A phenylalanine stood in a loop of the target, a hydrogenase maturation protease, beside a histidine and a threonine. Neighbouring helices added a mixture of nonpolar and acidic side chains to the site, which faced a helical minibinder of 91 residues. Every structure described here, and every gain, loss or tie, was estimated by computation rather than measured.

Target sequence: MNKSGLTQHDGKALLIGIGNEWRGDDGVGILAARMIREAMIESLTVIEQSGDGAQLMEAWQGAGKVIIIDAMQSGAAPGAFRLMNAGQSPLPANILKGSSHTFGLVEAIELSRALGTLPRELFVYGIEGKQFEIGSALSAEAVKAAETLVAEFQKNV

Starting binder: MRYFYSAEELRRILQELSERYPHNRRKVLYAQFILLELWKAAEEGSSLEELREEVREFRRDPDKREGLRIIREFAKDNPELREFVEEAFGQ

In silico complex, binder last:
């Protein structure tokens, strides 16, 4: 029996790529989202966001499962992944590039938790970036990490 | 003089803001983000002057300035928040 309460997502997981394409590896979440969208995975609805917390909360309102892809700047090797489960514990502060907004992803998650509106499942894939200068290209490491992640989503249809 | 609210008070305030101002959702979110950020700064040991500086920075952004306006209006009949607003928002 299907419930109409999932109208904007229809039982699909919501995937949000976060980033800024004009700042090198800060665009990797956007790249990954575009690649996943092109893979035509029926279980996913795919959108792109800048990482503004209010926009994120509006976008994920009512979603049962949310998957975020964002760049990291944590000191790990470029291209490294980190999967974090925001439904179970708070995200580390200031390691995600989307969190460089005054009110970004971390703040949106914490506010949603305080309000009782956090999606039941919220996962964050962080991809460690190498370069973030305005006008720089995505690094080969970031591109390869995005490709690996896309292949994982294709396997798990 | 108490100039910050407890975690339980914060949760109640955040929920009441949504209920009081249902027609201004985006602006209410900025108000809620501001209160959460200021509460976290206070919990991490920020001084009143550091909180005042954060508030001054928020005033430079039109959306955050609207969030501050909503907080001031709400604080008029919320004693848990009124003293904090009077001290941190610069009167």
């Amino acid at each position: 029996m299907n419930k109409s309460g999932l109208t904007q997502h229809d039982g699909k997981a919501l995937l949000i790529g976060i980033g800024n394409e004009w700042r090198g590896d800060d665009g990797v979440g956007i790249l990954a989202a575009r690649m996943i969208r092109e893979a035509m995975i029926e279980s996913l609805t795919v959108i792109e966001q800048s990482g503004d917390g209010a926009q994120l909360m509006e976008a994920w309102q009512g979603a049962g499962k949310v998957i975020i892809i964002d760049a990291m700047q944590s000191g790990a090797a470029p291209g490294a992944f980190r999967l974090m489960n925001a439904g179970q514990s708070p995200l580390p502060a200031n390691i995600l590039k989307g969190s460089s907004h005054t009110f970004g992803l971390v703040e949106a998650i914490e506010l949603s938790r305080a309000l009782g509106t956090l999606p039941r499942e919220l996962f964050v894939y962080g991809i460690e970036g190498k370069q973030f200068e305005i006008g720089s290209a995505l690094s080969a490491e970031a591109v390869k990490a995005a490709e690996t992640l896309v292949a994982e989503f294709q396997k798990n249809v | 003089m108490r100039y910050f609210y407890s975690a339980e008070e914060l949760r109640r305030i955040l929920q009441e803001l949504s209920e009081r101002y249902p027609h201004n959702r985006r602006k209410v979110l900025y108000a809620q983000f501001i209160l959460l950020e200021l509460w976290k700064a206070a919990e991490e040991g920020s001084s009143l002057e550091e909180l005042r500086e954060e508030v001054r920075e928020f005033r430079r952004d039109p959306d955050k300035r609207e969030g501050l306006r909503i907080i001031r209006e709400f604080a008029k009949d919320n004693p848990e928040l009124r003293e904090f607003v009077e001290e941190a928002f610069g009167q």

Each candidate was made from the reference, the best design up to that point, and compared with it. All edits were to the binder.

## Candidate 1: F33M

F33, on the binder's second helix, touched target G53, A54, M57, F103, E107, A108 and L111. With methionine there, the candidate came out far behind in the prediction. M33 reached only F103, and binder Y30 and I34 lost contact with that residue. A flexible chain probably could not replace the ring's broad, rigid face.

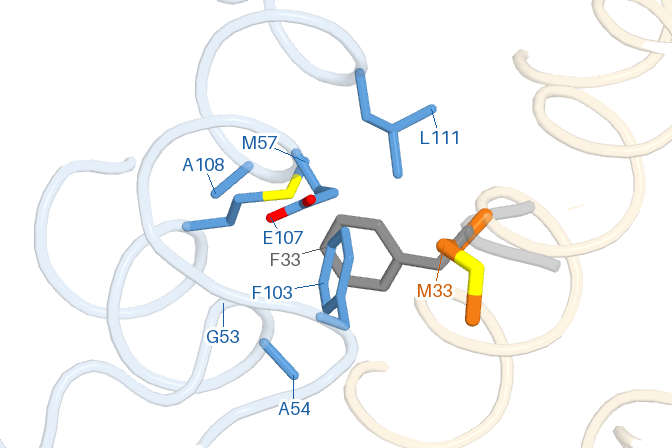
F33M, with the old side chain gray, the new one orange, and target residues including M57, F103 and L111 blue. In every panel, a dashed line is a polar contact in that particular model; the text goes by what most predictions agree on, which may be fewer bonds.

## Candidate 2: Y30F+F33Y

This pair removed a hydroxyl from Y30, which hydrogen-bonded to target D52 and touched F103, and added one to the widely engaged F33. The prediction put it far behind. F30 kept F103 without the hydrogen bond, while Y33 met only target F103 and E107. Either the missing bond or a polar group in nonpolar surroundings could have been responsible.

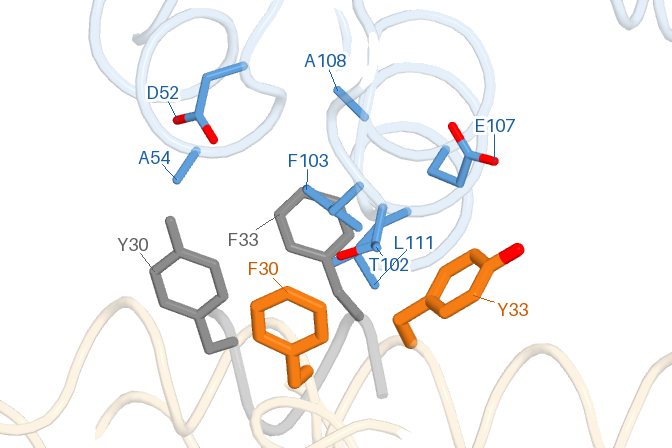
Y30F+F33Y among target residues including D52, F103 and E107.

## Candidate 3: E54M

Binder E54, on the third helix, had no lasting contact with the target. Its replacement by methionine came out ahead in the prediction and became the reference. M54 lay against target H101, as did binder F33, while binder R26 moved its salt bridge from target E58 to D52. A nonpolar chain plausibly gave the histidine ring a better surface to rest on.

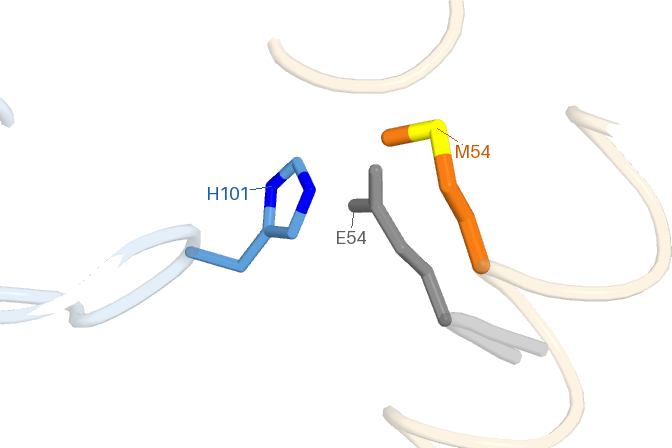
E54M beside target H101.

## Candidate 4: F58R

In the new reference, F58 on the binder's third helix also leaned on target H101. Arginine left the candidate far behind in the prediction. R58 found no stable partner, and binder F33 lost target H101 and T102, suggesting that the ring at 58 had helped seat this loop.

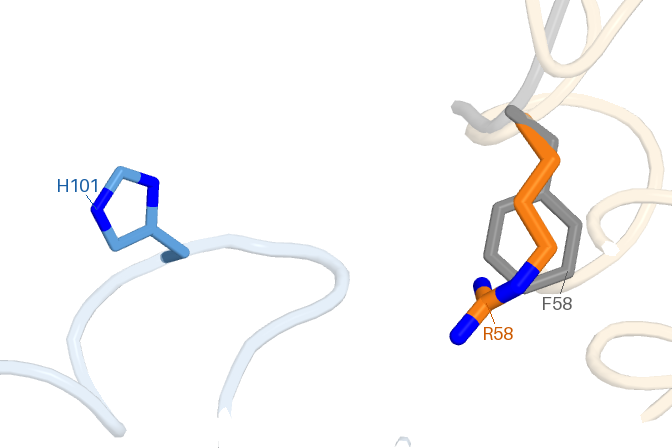
F58R and target H101.

## Candidate 5: R26K

Lysine replaced R26, the second-helix arginine paired with target D52. The candidate fell behind in the prediction. K26 touched target A54 but made no salt bridge. Positive charge alone was apparently insufficient, perhaps because arginine reaches farther and offers more hydrogen-bonding geometries.

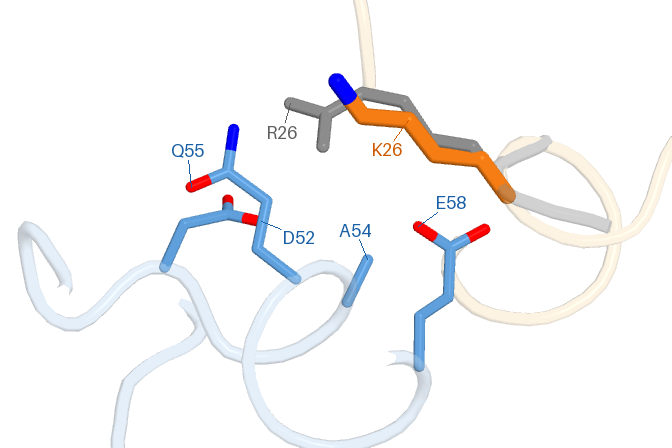
R26K near target D52, A54, Q55 and E58.

## Candidate 6: R11K+L36H

R11, on the first helix, touched target A114, and L36, on the second, touched target E110 and L111. The double edit came out ahead in the prediction and was carried forward with E54M. K11 only grazed target A114 and L115, whereas H36 kept both of leucine's partners and added A114. A polar ring may have suited this partly charged surface, although this candidate alone could not separate the edits.

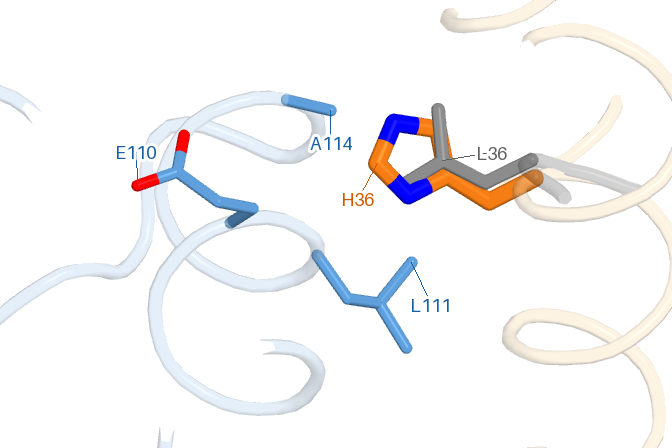
L36H against target E110, L111 and A114.

## Candidate 7: Y30D

Binder Y30 hydrogen-bonded to target D52 and rested against A54 and F103. Aspartate in its place finished far behind in the prediction. D30 lost the bond and scarcely reached the other two residues. The likely costs were a missing ring and a negative charge brought near D52.

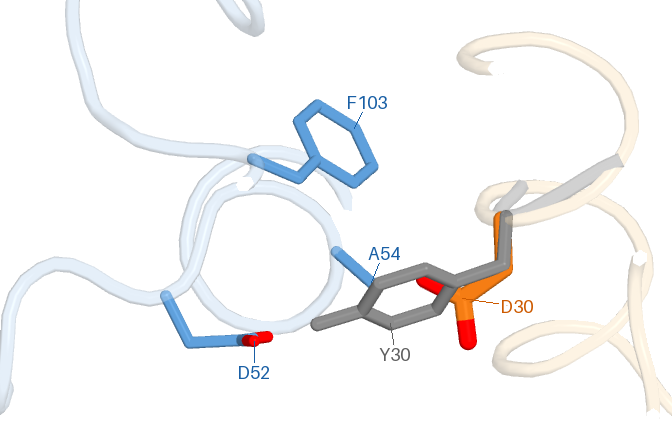
Y30D with target D52, A54 and F103.

## Candidate 8: L14F

L14, on the binder's first helix, lay against target L115. Enlarging it to phenylalanine put the candidate behind in the prediction. F14 reached target L111 as well, but binder R26 switched from target D52 to E58, and binder R25 and L29 lost E58. The added bulk may have disturbed the fit of the second helix.

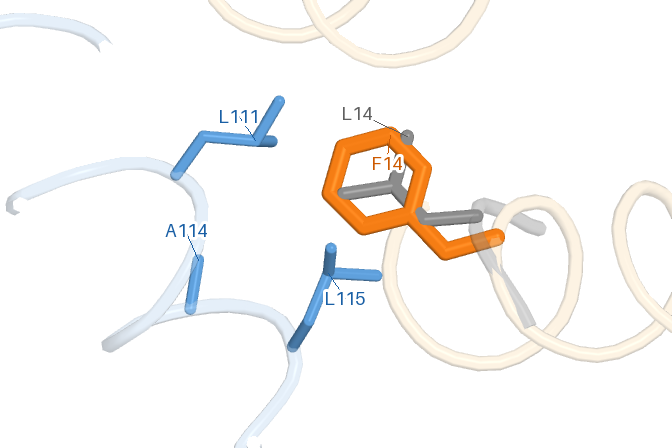
L14F facing target L111, A114 and L115.

## Candidate 9: E37T

Threonine replaced E37, a second-helix residue hydrogen-bonded to target H101. In the prediction, this candidate trailed far behind. T37 touched target F103 instead, and binder M54 also lost H101. Threonine was probably too short to hold the histidine in position.

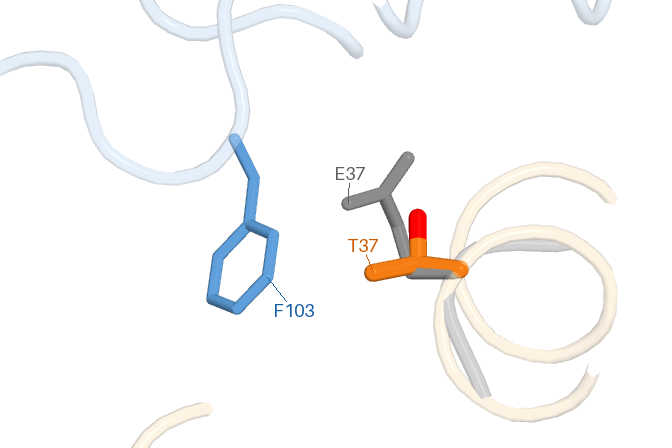
E37T near target F103, with the old binder superimposed on the new pose.

## Candidate 10: K64L

K64, on the fourth helix, brushed target H101 and F103. Leucine came out about level in the prediction and was not adopted. L64 met target T102, while binder M54 lost H101 and binder R26 exchanged target D52 for E58. Gains and losses may have cancelled at this peripheral position.

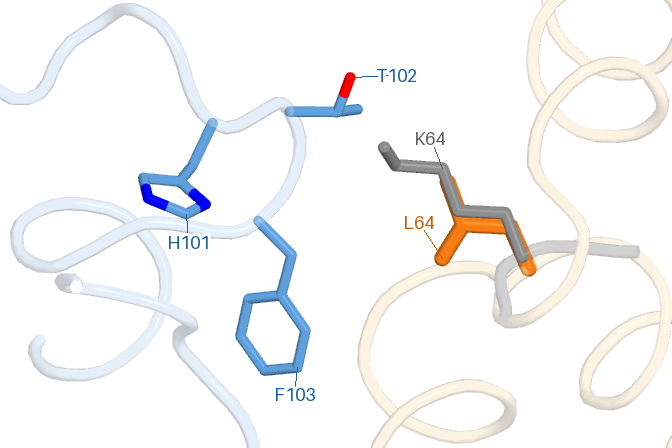
K64L alongside target H101, T102 and F103.

## Candidate 11: L14Y

Binder L14, still resting on target L115, was changed to tyrosine. The result was far behind in the prediction. Y14 touched target L111 and L115, but binder H36 lost target E110 and A114, and binder R26 again left D52. As with phenylalanine, a larger residue seemed to gain contact locally at a cost elsewhere, and the hydroxyl may have added a burial penalty.

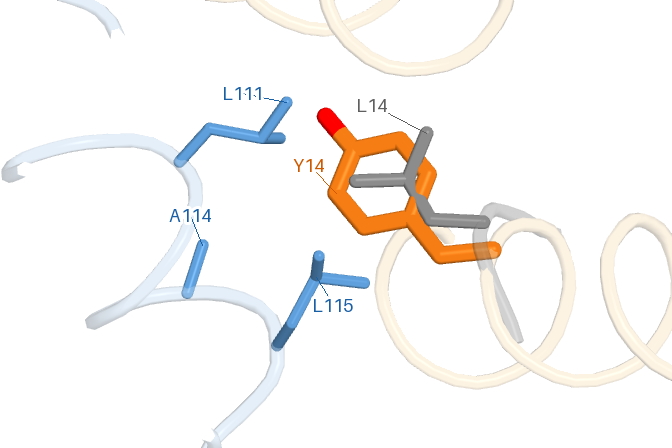
L14Y beside target L111, A114 and L115.

## Candidate 12: K11I

Binder K11 made only glancing contact with target A114 and L115. The isoleucine candidate came out behind in the prediction. I11 grazed A114 alone, and binder M54 lost target H101. These small changes did not clearly explain the result.

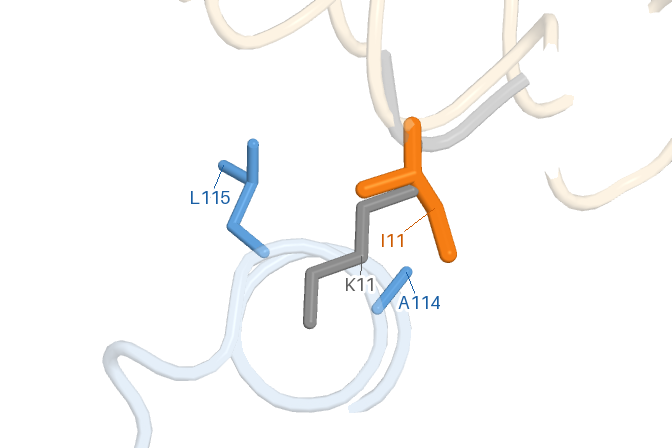
K11I near target A114 and L115.

## Candidate 13: Y30L+Q32K

Two second-helix residues changed together: Y30, which engaged target D52, A54 and F103, and Q32, which touched target L111. The prediction placed the pair far behind. The binder shifted on the target, bringing L30 to L111 and K32 just within reach of F103, and binder R25 lost its hydrogen bond to target Q61. Losing tyrosine may have released the helix, but the new lysine could also have contributed.

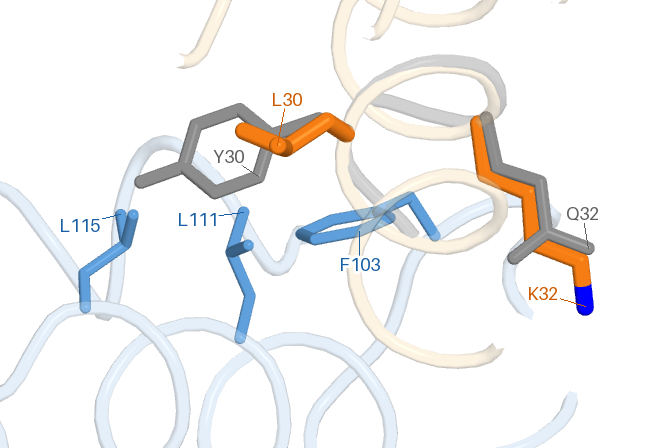
Y30L+Q32K with target F103, L111 and L115, the old binder overlaid on the new pose.

## Candidate 14: K11R

This edit restored the original arginine in place of K11, which lightly touched target A114 and L115. It finished roughly even in the prediction, so the reference kept lysine. R11 made fuller contact with both residues without evident benefit. Because H36 remained, the tie suggested that L36H had supplied the gain in candidate 6.

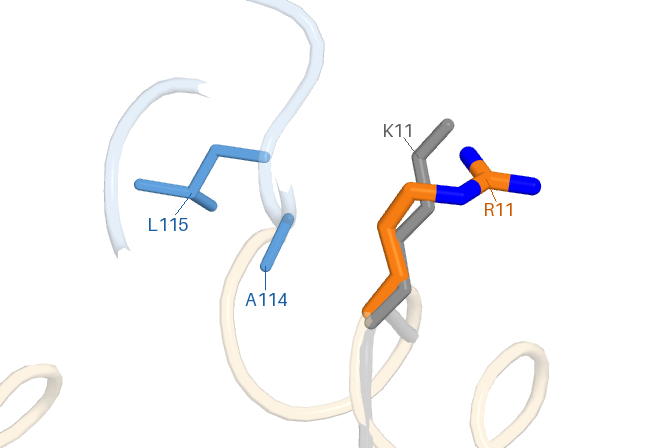
K11R facing target A114 and L115.

## Candidate 15: L14V+H36F

Binder L14 touched target L115, and binder H36 spanned target E110, L111 and A114. Changed to valine and phenylalanine, they left the candidate far behind in the prediction. Both new residues kept the same partners, so the contacts offered no explanation, and neither edit could be singled out.

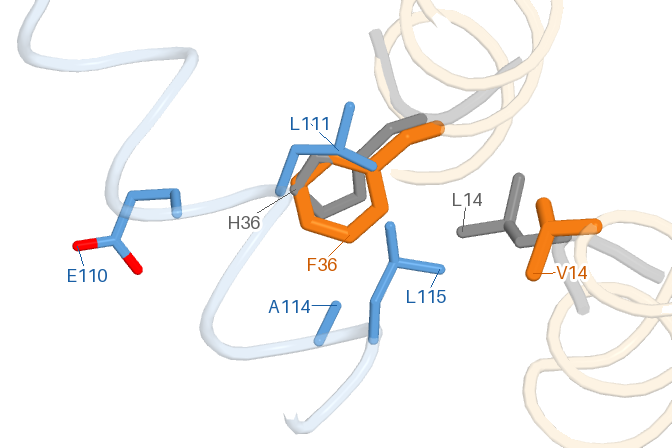
L14V+H36F against target E110, L111, A114 and L115.

## Candidate 16: E37H+E57H

Histidines replaced E37, hydrogen-bonded to target H101, and the third-helix E57, which skimmed the same residue. The candidate came out behind in the prediction. H37 lay against target F103, and H57 grazed target T102. As with E37T, losing the hydrogen bond was a plausible cause, though the edits were not tested separately.

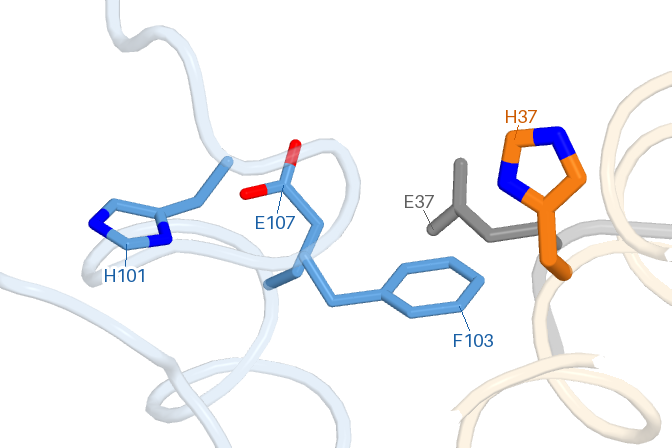
E37H among target H101, F103 and E107.

## The resulting design

Candidate 6 was the best overall. It carried R11K+L36H+E54M and came out ahead of the starting binder in the prediction, with a confidently modelled interface.

Final binder: MRYFYSAEELKRILQELSERYPHNRRKVLYAQFILHELWKAAEEGSSLEELREMVREFRRDPDKREGLRIIREFAKDNPELREFVEEAFGQ

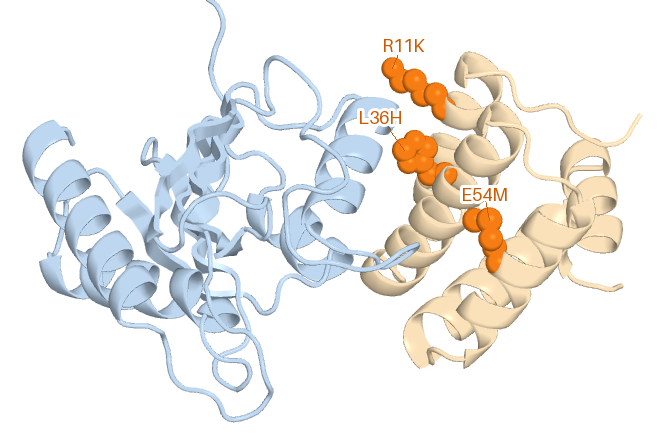
The final complex, with the target pale blue, the binder pale orange, and side chains changed from the start shown as orange spheres.

## What the predictions favored

The binder's second helix carried most of the interface. The predictions favored arginine at 26 and tyrosine at 30, both directed at target D52, and phenylalanine at 33 against target F103. Histidine suited position 36, where the target's charged E110 adjoined nonpolar L111 and A114. Around target H101, they favored a hydrogen-bonding glutamate at binder position 37, with methionine at 54 and phenylalanine at 58 supplying nonpolar surface.

At the binder's edges, position 11 accepted lysine or arginine but fared worse with isoleucine, position 64 accepted lysine or leucine, and position 14 did best with leucine. The changes to avoid, as predicted, were removing the rings at 30, 33 or 58, shortening the charged side chains at 26 or 37, and placing an aromatic ring at 14, even though it touched more of the target.